Researcher: The target is a methylated-DNA-(protein)-cysteine S-methyltransferase from Candidatus Koribacter versatilis: MRYATHVPKTDKNLFKEFLAQIRRIPRGKVATYGDVAYAAGYPGYARQVAWALHGGGGSVPWQRVVGSEGKILLTGEHGFEQRMRLQGEGVSFIGLRVDMKTHHFSFFGKKKPAKKKSAAKKR

The starting binder is a nanobody: QVQLQESGGGLVQPGGSLRLSCAASGSTFSIYNVGWYRQAPGKQRELVAAIYTDGSAEYADSVKGRFTISRDNAKNTVYLQMNSLKPEDTAVYYCTARRPDSRPSYWGQGTQVTVSS

A model of the two together, with the target as the first chain:
Amino acid sequence: MRYATHVPKTDKNLFKEFLAQIRRIPRGKVATYGDVAYAAGYPGYARQVAWALHGGGGSVPWQRVVGSEGKILLTGEHGFEQRMRLQGEGVSFIGLRVDMKTHHFSFFGKKKPAKKKSAAKKR
Amino acid sequence: QVQLQESGGGLVQPGGSLRLSCAASGSTFSIYNVGWYRQAPGKQRELVAAIYTDGSAEYADSVKGRFTISRDNAKNTVYLQMNSLKPEDTAVYYCTARRPDSRPSYWGQGTQVTVSS
């Protein structure tokens, strides 16, 4: 039996951790939603990174978070804005995707962070 | 620094076609990313299509397969070919241009498209 998920109090702490990792992405570099989740200690939580950006991402360099293989996942005006901001930072594109070979930021230049587990996974 | 003039709007029956033009003066258009936006009465402005400096193009889901954006750098003009028009495409269409590293977006005055029986 599976129940619908909801956002408990621990998700607020989780979102703050995601936003903190996003602040580490330097100008001219990008990371994937999955990279951010993994850097925060929550591998497999890429969708929750997107939720954190939706709810509170205005204070972080949200434009530096992209989908797998550098895909811009936001659509319409928000996707257009994301591309404009990245190009203004000197980020190059191959078609509609960020050139990840050049611009991918690694959170783990030395080692991976320890895994963290918040409340129950997926609800 | 760049001035944009849209043209090609008008009244058309459902299923018809129109071609909008966005002509630029005052600067070379090829260094700009160009977007077409539309705004219907009482609705928020929405991006319809964009063409980037490298020639790649992007479309709103509501117009994919019906609209095509293109650029003719020799004529300093961007086009929006609109096919299979529907009443919900009725709006004022605006051309906008923005350099990747520039803060101001430049906007045209808009051209009315009306799709009506």

Where do they meet?

Modeller: Every structure and binding effect here is a computed prediction, not a measurement. Numbering is sequential along each chain, without an antibody scheme. The site comprises the target's helical residues E77, F80, E81, R83, M84, Q87 and G88, plus G76, F93, G95 and L96 in loops. The binder covers it with its CDR loops and framework residues Y37, R45 and L47.

Researcher: The first step is A57N, in the binder's CDR2. What happens?

Modeller: It ranks lower than the parent sequence, meaning the best design so far. A57 only grazes the target's L96, and with asparagine the binder cannot be placed reliably. So light a contact does not explain the loss.

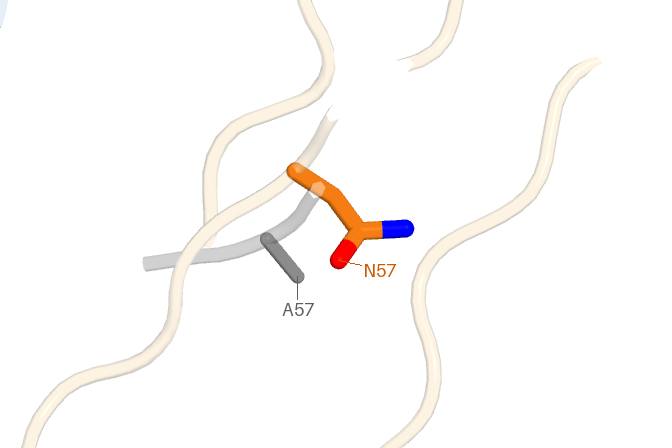
A57N, with no target residue near enough to draw; close-ups show old side chains in gray, new ones in orange and target residues in blue. The close-ups each come from a single predicted structure, whose polar contacts are dashed; the text follows the consensus of the predictions, so the two can differ.

Researcher: What about Y52F with T53E, both in CDR2?

Modeller: The modelled interface deteriorates sharply. In the parent, Y52 rests against the target's F80, R83 and L96, while T53 brushes Q87. The variant has no dependable pose. It loses a ring hydroxyl and gains a negative charge together, so neither swap can take the blame alone.

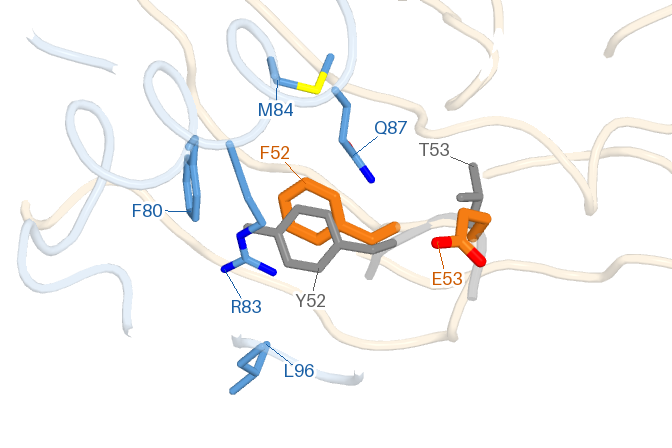
Y52F and T53E beside the target's F80, R83, M84, Q87 and L96.

Researcher: And R98M, in CDR3?

Modeller: That ranks far lower. R98 forms a salt bridge with the target's E81 and lies against M84. Methionine keeps a long, flexible chain but has no charge, and the binding mode becomes uncertain, which suggests that the charge pair matters.

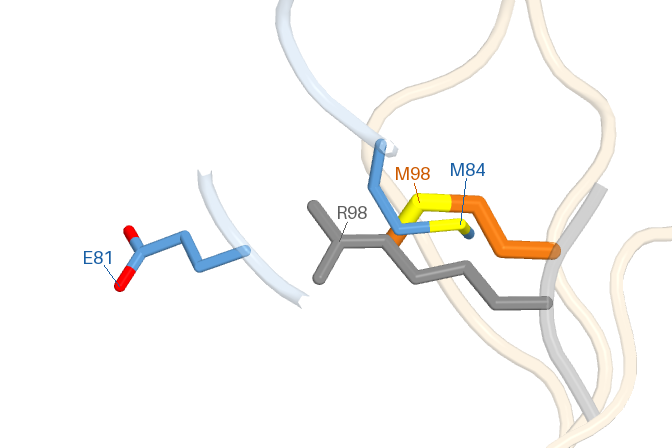
R98M with the target's E81 and M84.

Researcher: How does A50T, in CDR2, fare?

Modeller: It ranks much lower. A50 sets its methyl group against the target's F80, and with threonine no clear complex emerges. A polar side chain branching close to the backbone may fit poorly beside that aromatic ring.

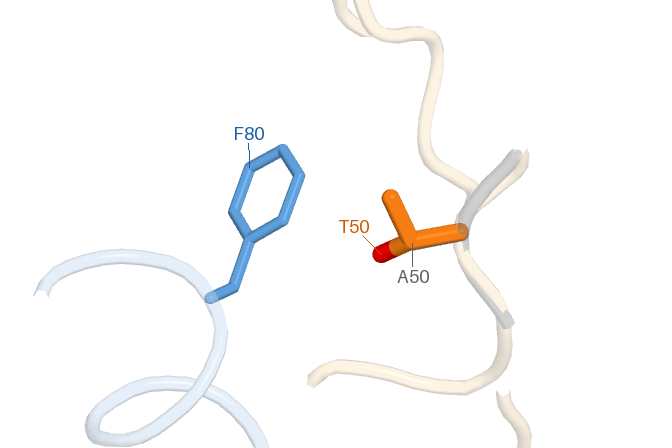
A50T laid onto the parent's pose, beside the target's F80.

Researcher: Take N33W and G35Y together, in CDR1.

Modeller: The modelled interface deteriorates greatly. N33 touches the target's F80 and M84 and hydrogen-bonds to Q87, while G35 just reaches F80. The variant's placement is unreliable. Two large rings could crowd this surface, and tryptophan may forfeit the hydrogen bond, but their effects cannot be separated.

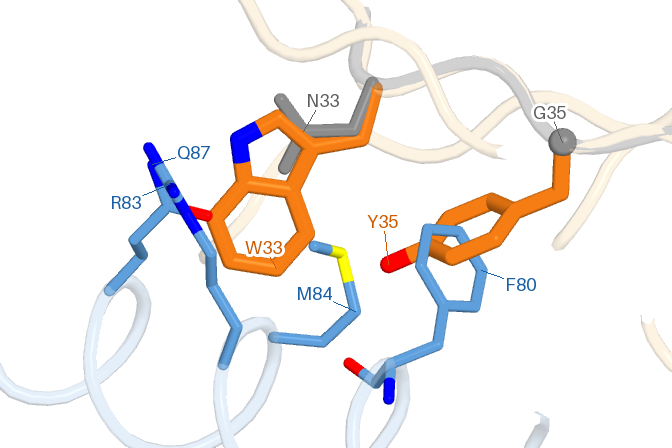
N33W and G35Y laid onto the parent's pose, with the target's F80, R83, M84 and Q87.

Researcher: Suppose G35Y comes with D54L, in CDR2?

Modeller: This ranks far lower, again without a settled pose. The parent's D54 makes a salt bridge with the target's R83, which leucine cannot do. Tyrosine also adds bulk near F80, so either swap could be responsible.

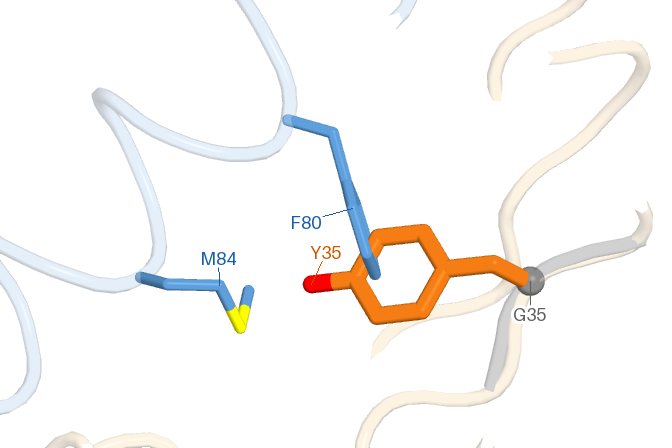
G35Y laid onto the parent's pose, near the target's F80 and M84.

Researcher: What comes of A50I with Y52D?

Modeller: The pair ranks lower. Both original residues contact the target's F80, and the variant cannot be positioned with confidence. Isoleucine branches as threonine does, and aspartate removes the ring that also meets R83 and L96. Both are plausible causes.

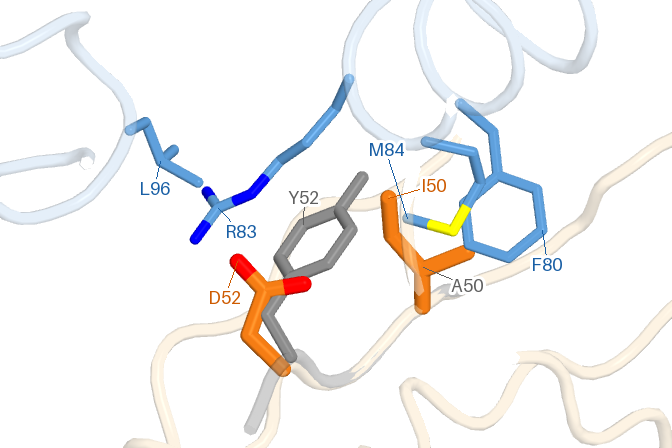
Y52D and A50I laid onto the parent's pose, with the target's F80, R83, M84 and L96.

Researcher: And G35S by itself?

Modeller: The modelled interface deteriorates steeply. G35 has only a glancing contact with the target's F80, yet even serine leaves the pose uncertain. Since both tyrosine variants also rank far lower, I infer that there is little room here, or that the backbone needs glycine's freedom.

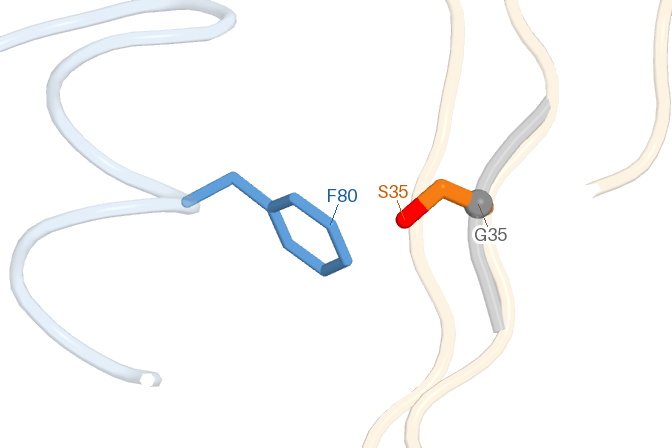
G35S laid onto the parent's pose, next to the target's F80.

Researcher: What does A50P do?

Modeller: It ranks far higher and becomes the parent sequence. Proline sits against the target's F80, as alanine does, so the contact partner alone does not explain the gain. Its compact, nonpolar ring may match the aromatic surface better than branched threonine or isoleucine, and it may also stiffen the base of CDR2.

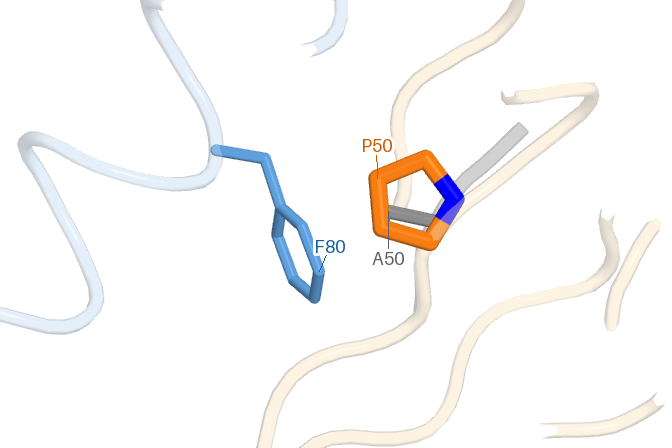
A50P beside the target's F80.

Researcher: On that parent, what about E58I, in CDR2?

Modeller: It ranks lower. Glutamate and isoleucine both touch the target's L96, but the binder's S56 loses its contact with the target's G95. Although a hydrophobic residue seems a natural partner for leucine, it may shift this stretch of CDR2.

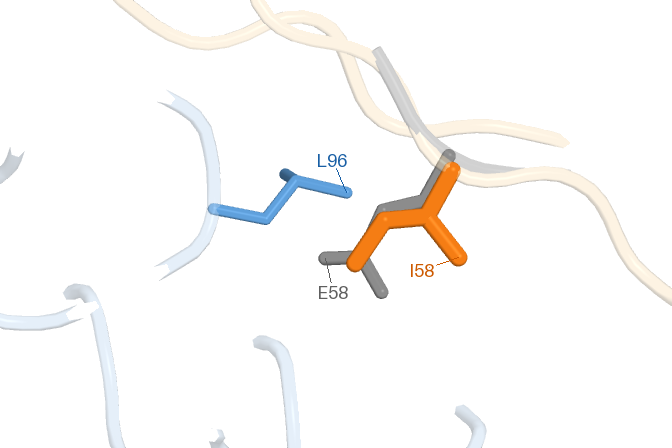
E58I with the target's L96.

Researcher: How about Y52W?

Modeller: The modelled interface deteriorates severely. Tyrosine fits against the target's F80, R83 and L96, whereas tryptophan yields no trustworthy arrangement. Its double ring is perhaps too broad for that space.

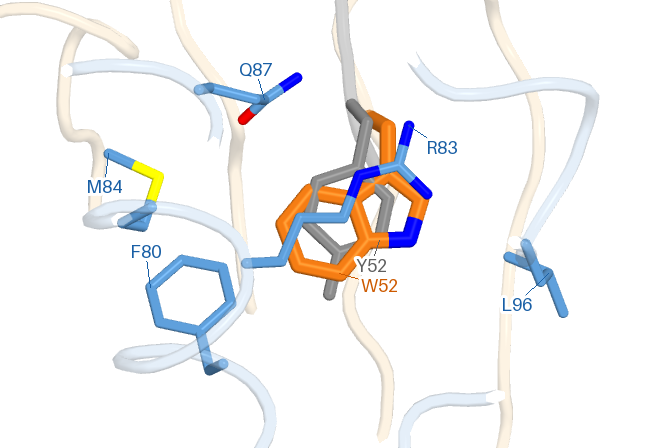
Y52W among the target's F80, R83, M84, Q87 and L96.

Researcher: And R98H?

Modeller: It ranks much lower, with the binder's position in doubt. Histidine is shorter than arginine and mostly neutral, so it is a poor substitute in the salt bridge to the target's E81. Taken with methionine, this points to a need for both reach and positive charge.

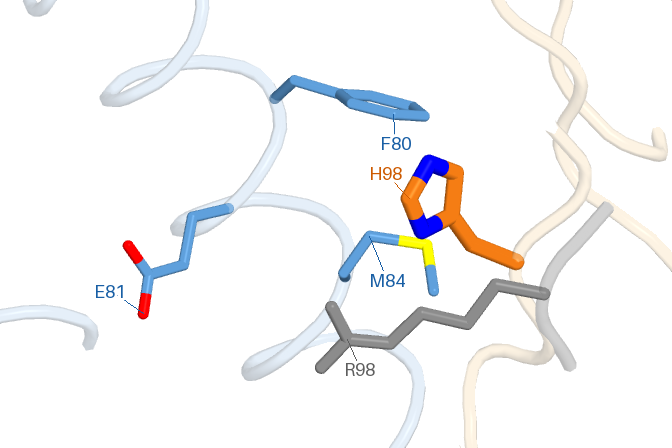
R98H near the target's F80, E81 and M84.

Researcher: What happens with D101G and R103K, both in CDR3?

Modeller: The modelled interface improves, and both swaps enter the parent sequence. D101 lies against the target's G88, while its glycine replacement only skims M84 and G88. Neither arginine nor lysine at binder position 103 holds a steady target contact. Nearby, the binder's P100 gains contact with M84. The loop may settle more comfortably, but neither swap can be credited separately.

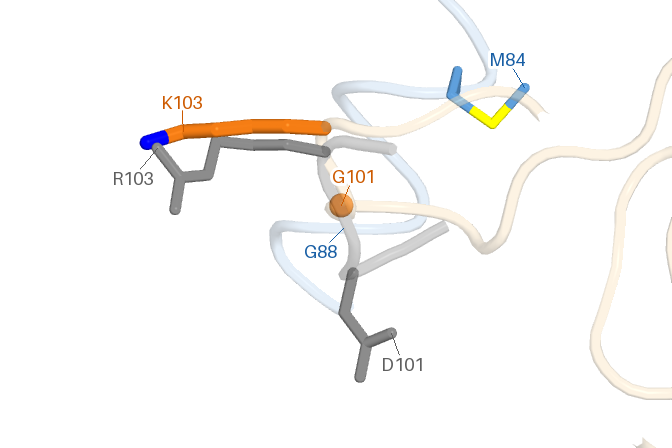
D101G and R103K, with the target's M84 and G88.

Researcher: What is the effect of E58D?

Modeller: It ranks higher and is carried forward. Aspartate touches the target's L96 just as glutamate does, so the contacts offer no clear reason. Given the result with isoleucine, a short, acidic side chain may suit this part of CDR2 better than a hydrophobic one.

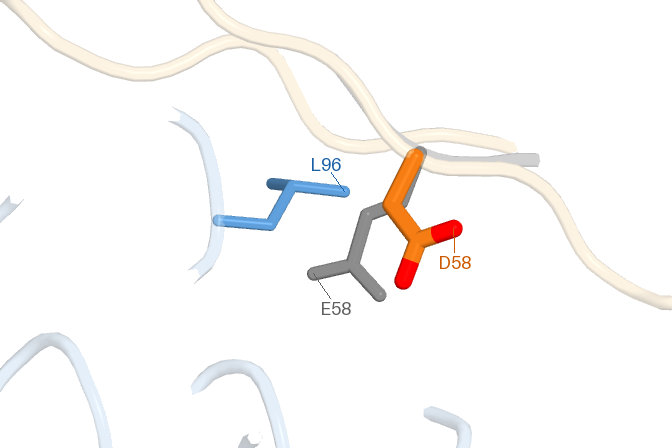
E58D with the target's L96.

Researcher: And Y52H?

Modeller: That ranks far lower, and no well-defined pose remains. Histidine's smaller, more polar ring probably cannot cover the target's F80, R83 and L96 as tyrosine does.

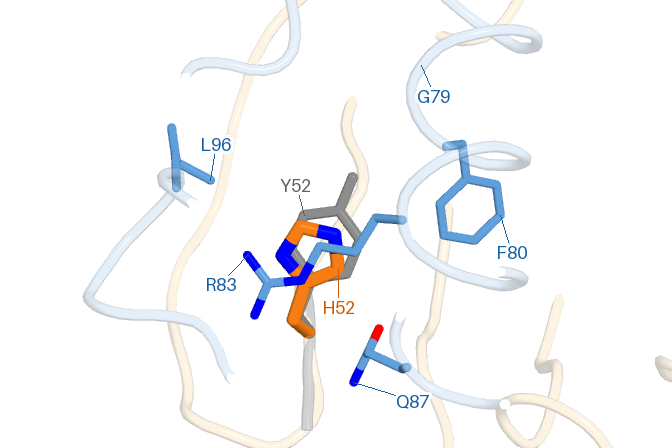
Y52H laid onto the parent's pose, with the target's G79, F80, R83, Q87 and L96.

Researcher: What about Y52F alone?

Modeller: The modelled interface deteriorates, though the pose holds. Phenylalanine keeps the contacts with the target's F80, R83 and L96. Alongside tryptophan and histidine, this suggests that the six-membered ring supplies the right shape. The hydroxyl seems to help too, although the contacts do not show how.

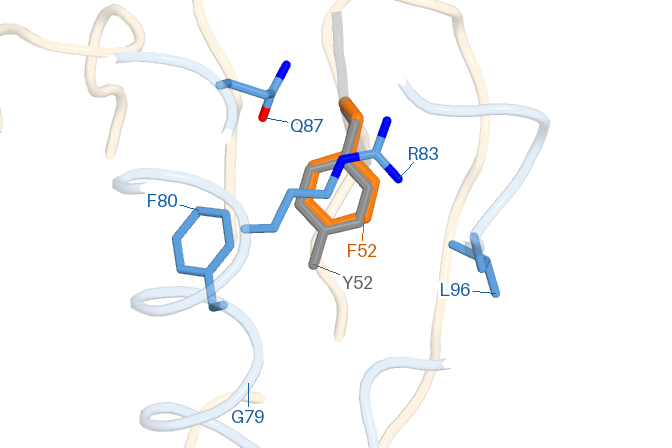
Y52F among the target's G79, F80, R83, Q87 and L96.

Researcher: Which design comes out best overall?

Modeller: The one carrying A50P, E58D, D101G and R103K: QVQLQESGGGLVQPGGSLRLSCAASGSTFSIYNVGWYRQAPGKQRELVAPIYTDGSADYADSVKGRFTISRDNAKNTVYLQMNSLKPEDTAVYYCTARRPGSKPSYWGQGTQVTVSS

It ranks far higher than the start, with a confidently predicted interface. The binder's T53 now hydrogen-bonds to the target's Q87, and its S56 to R83 and the backbone of G95. Neither gain can be traced to a particular swap.

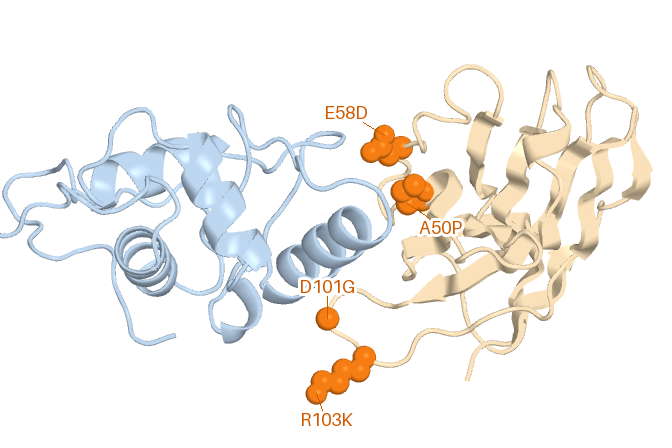
The final complex, with the target in pale blue, the binder in pale orange and the side chains that differ from the start as orange spheres.

Researcher: So what does this target want from a binder?

Modeller: The predictions favor a close fit around the target's F80, with compact proline at binder position 50, tyrosine at 52 and glycine at 35, alongside N33 and L47. Around that centre they favor complementary charges: binder R98 with target E81, D54 with R83, and R45 with E77. Only the R98 pairing is probed in isolation, and position 45 is never varied. Small polar residues at binder positions 33, 53 and 56 provide the hydrogen bonds. Aspartate is preferred at 58, and G101 with K103 is favored as a pair.

The predictions argue against adding a side chain at binder position 35, branching at 50, replacing the tyrosine at 52, removing the charge at 98, or placing asparagine at 57 or isoleucine at 58.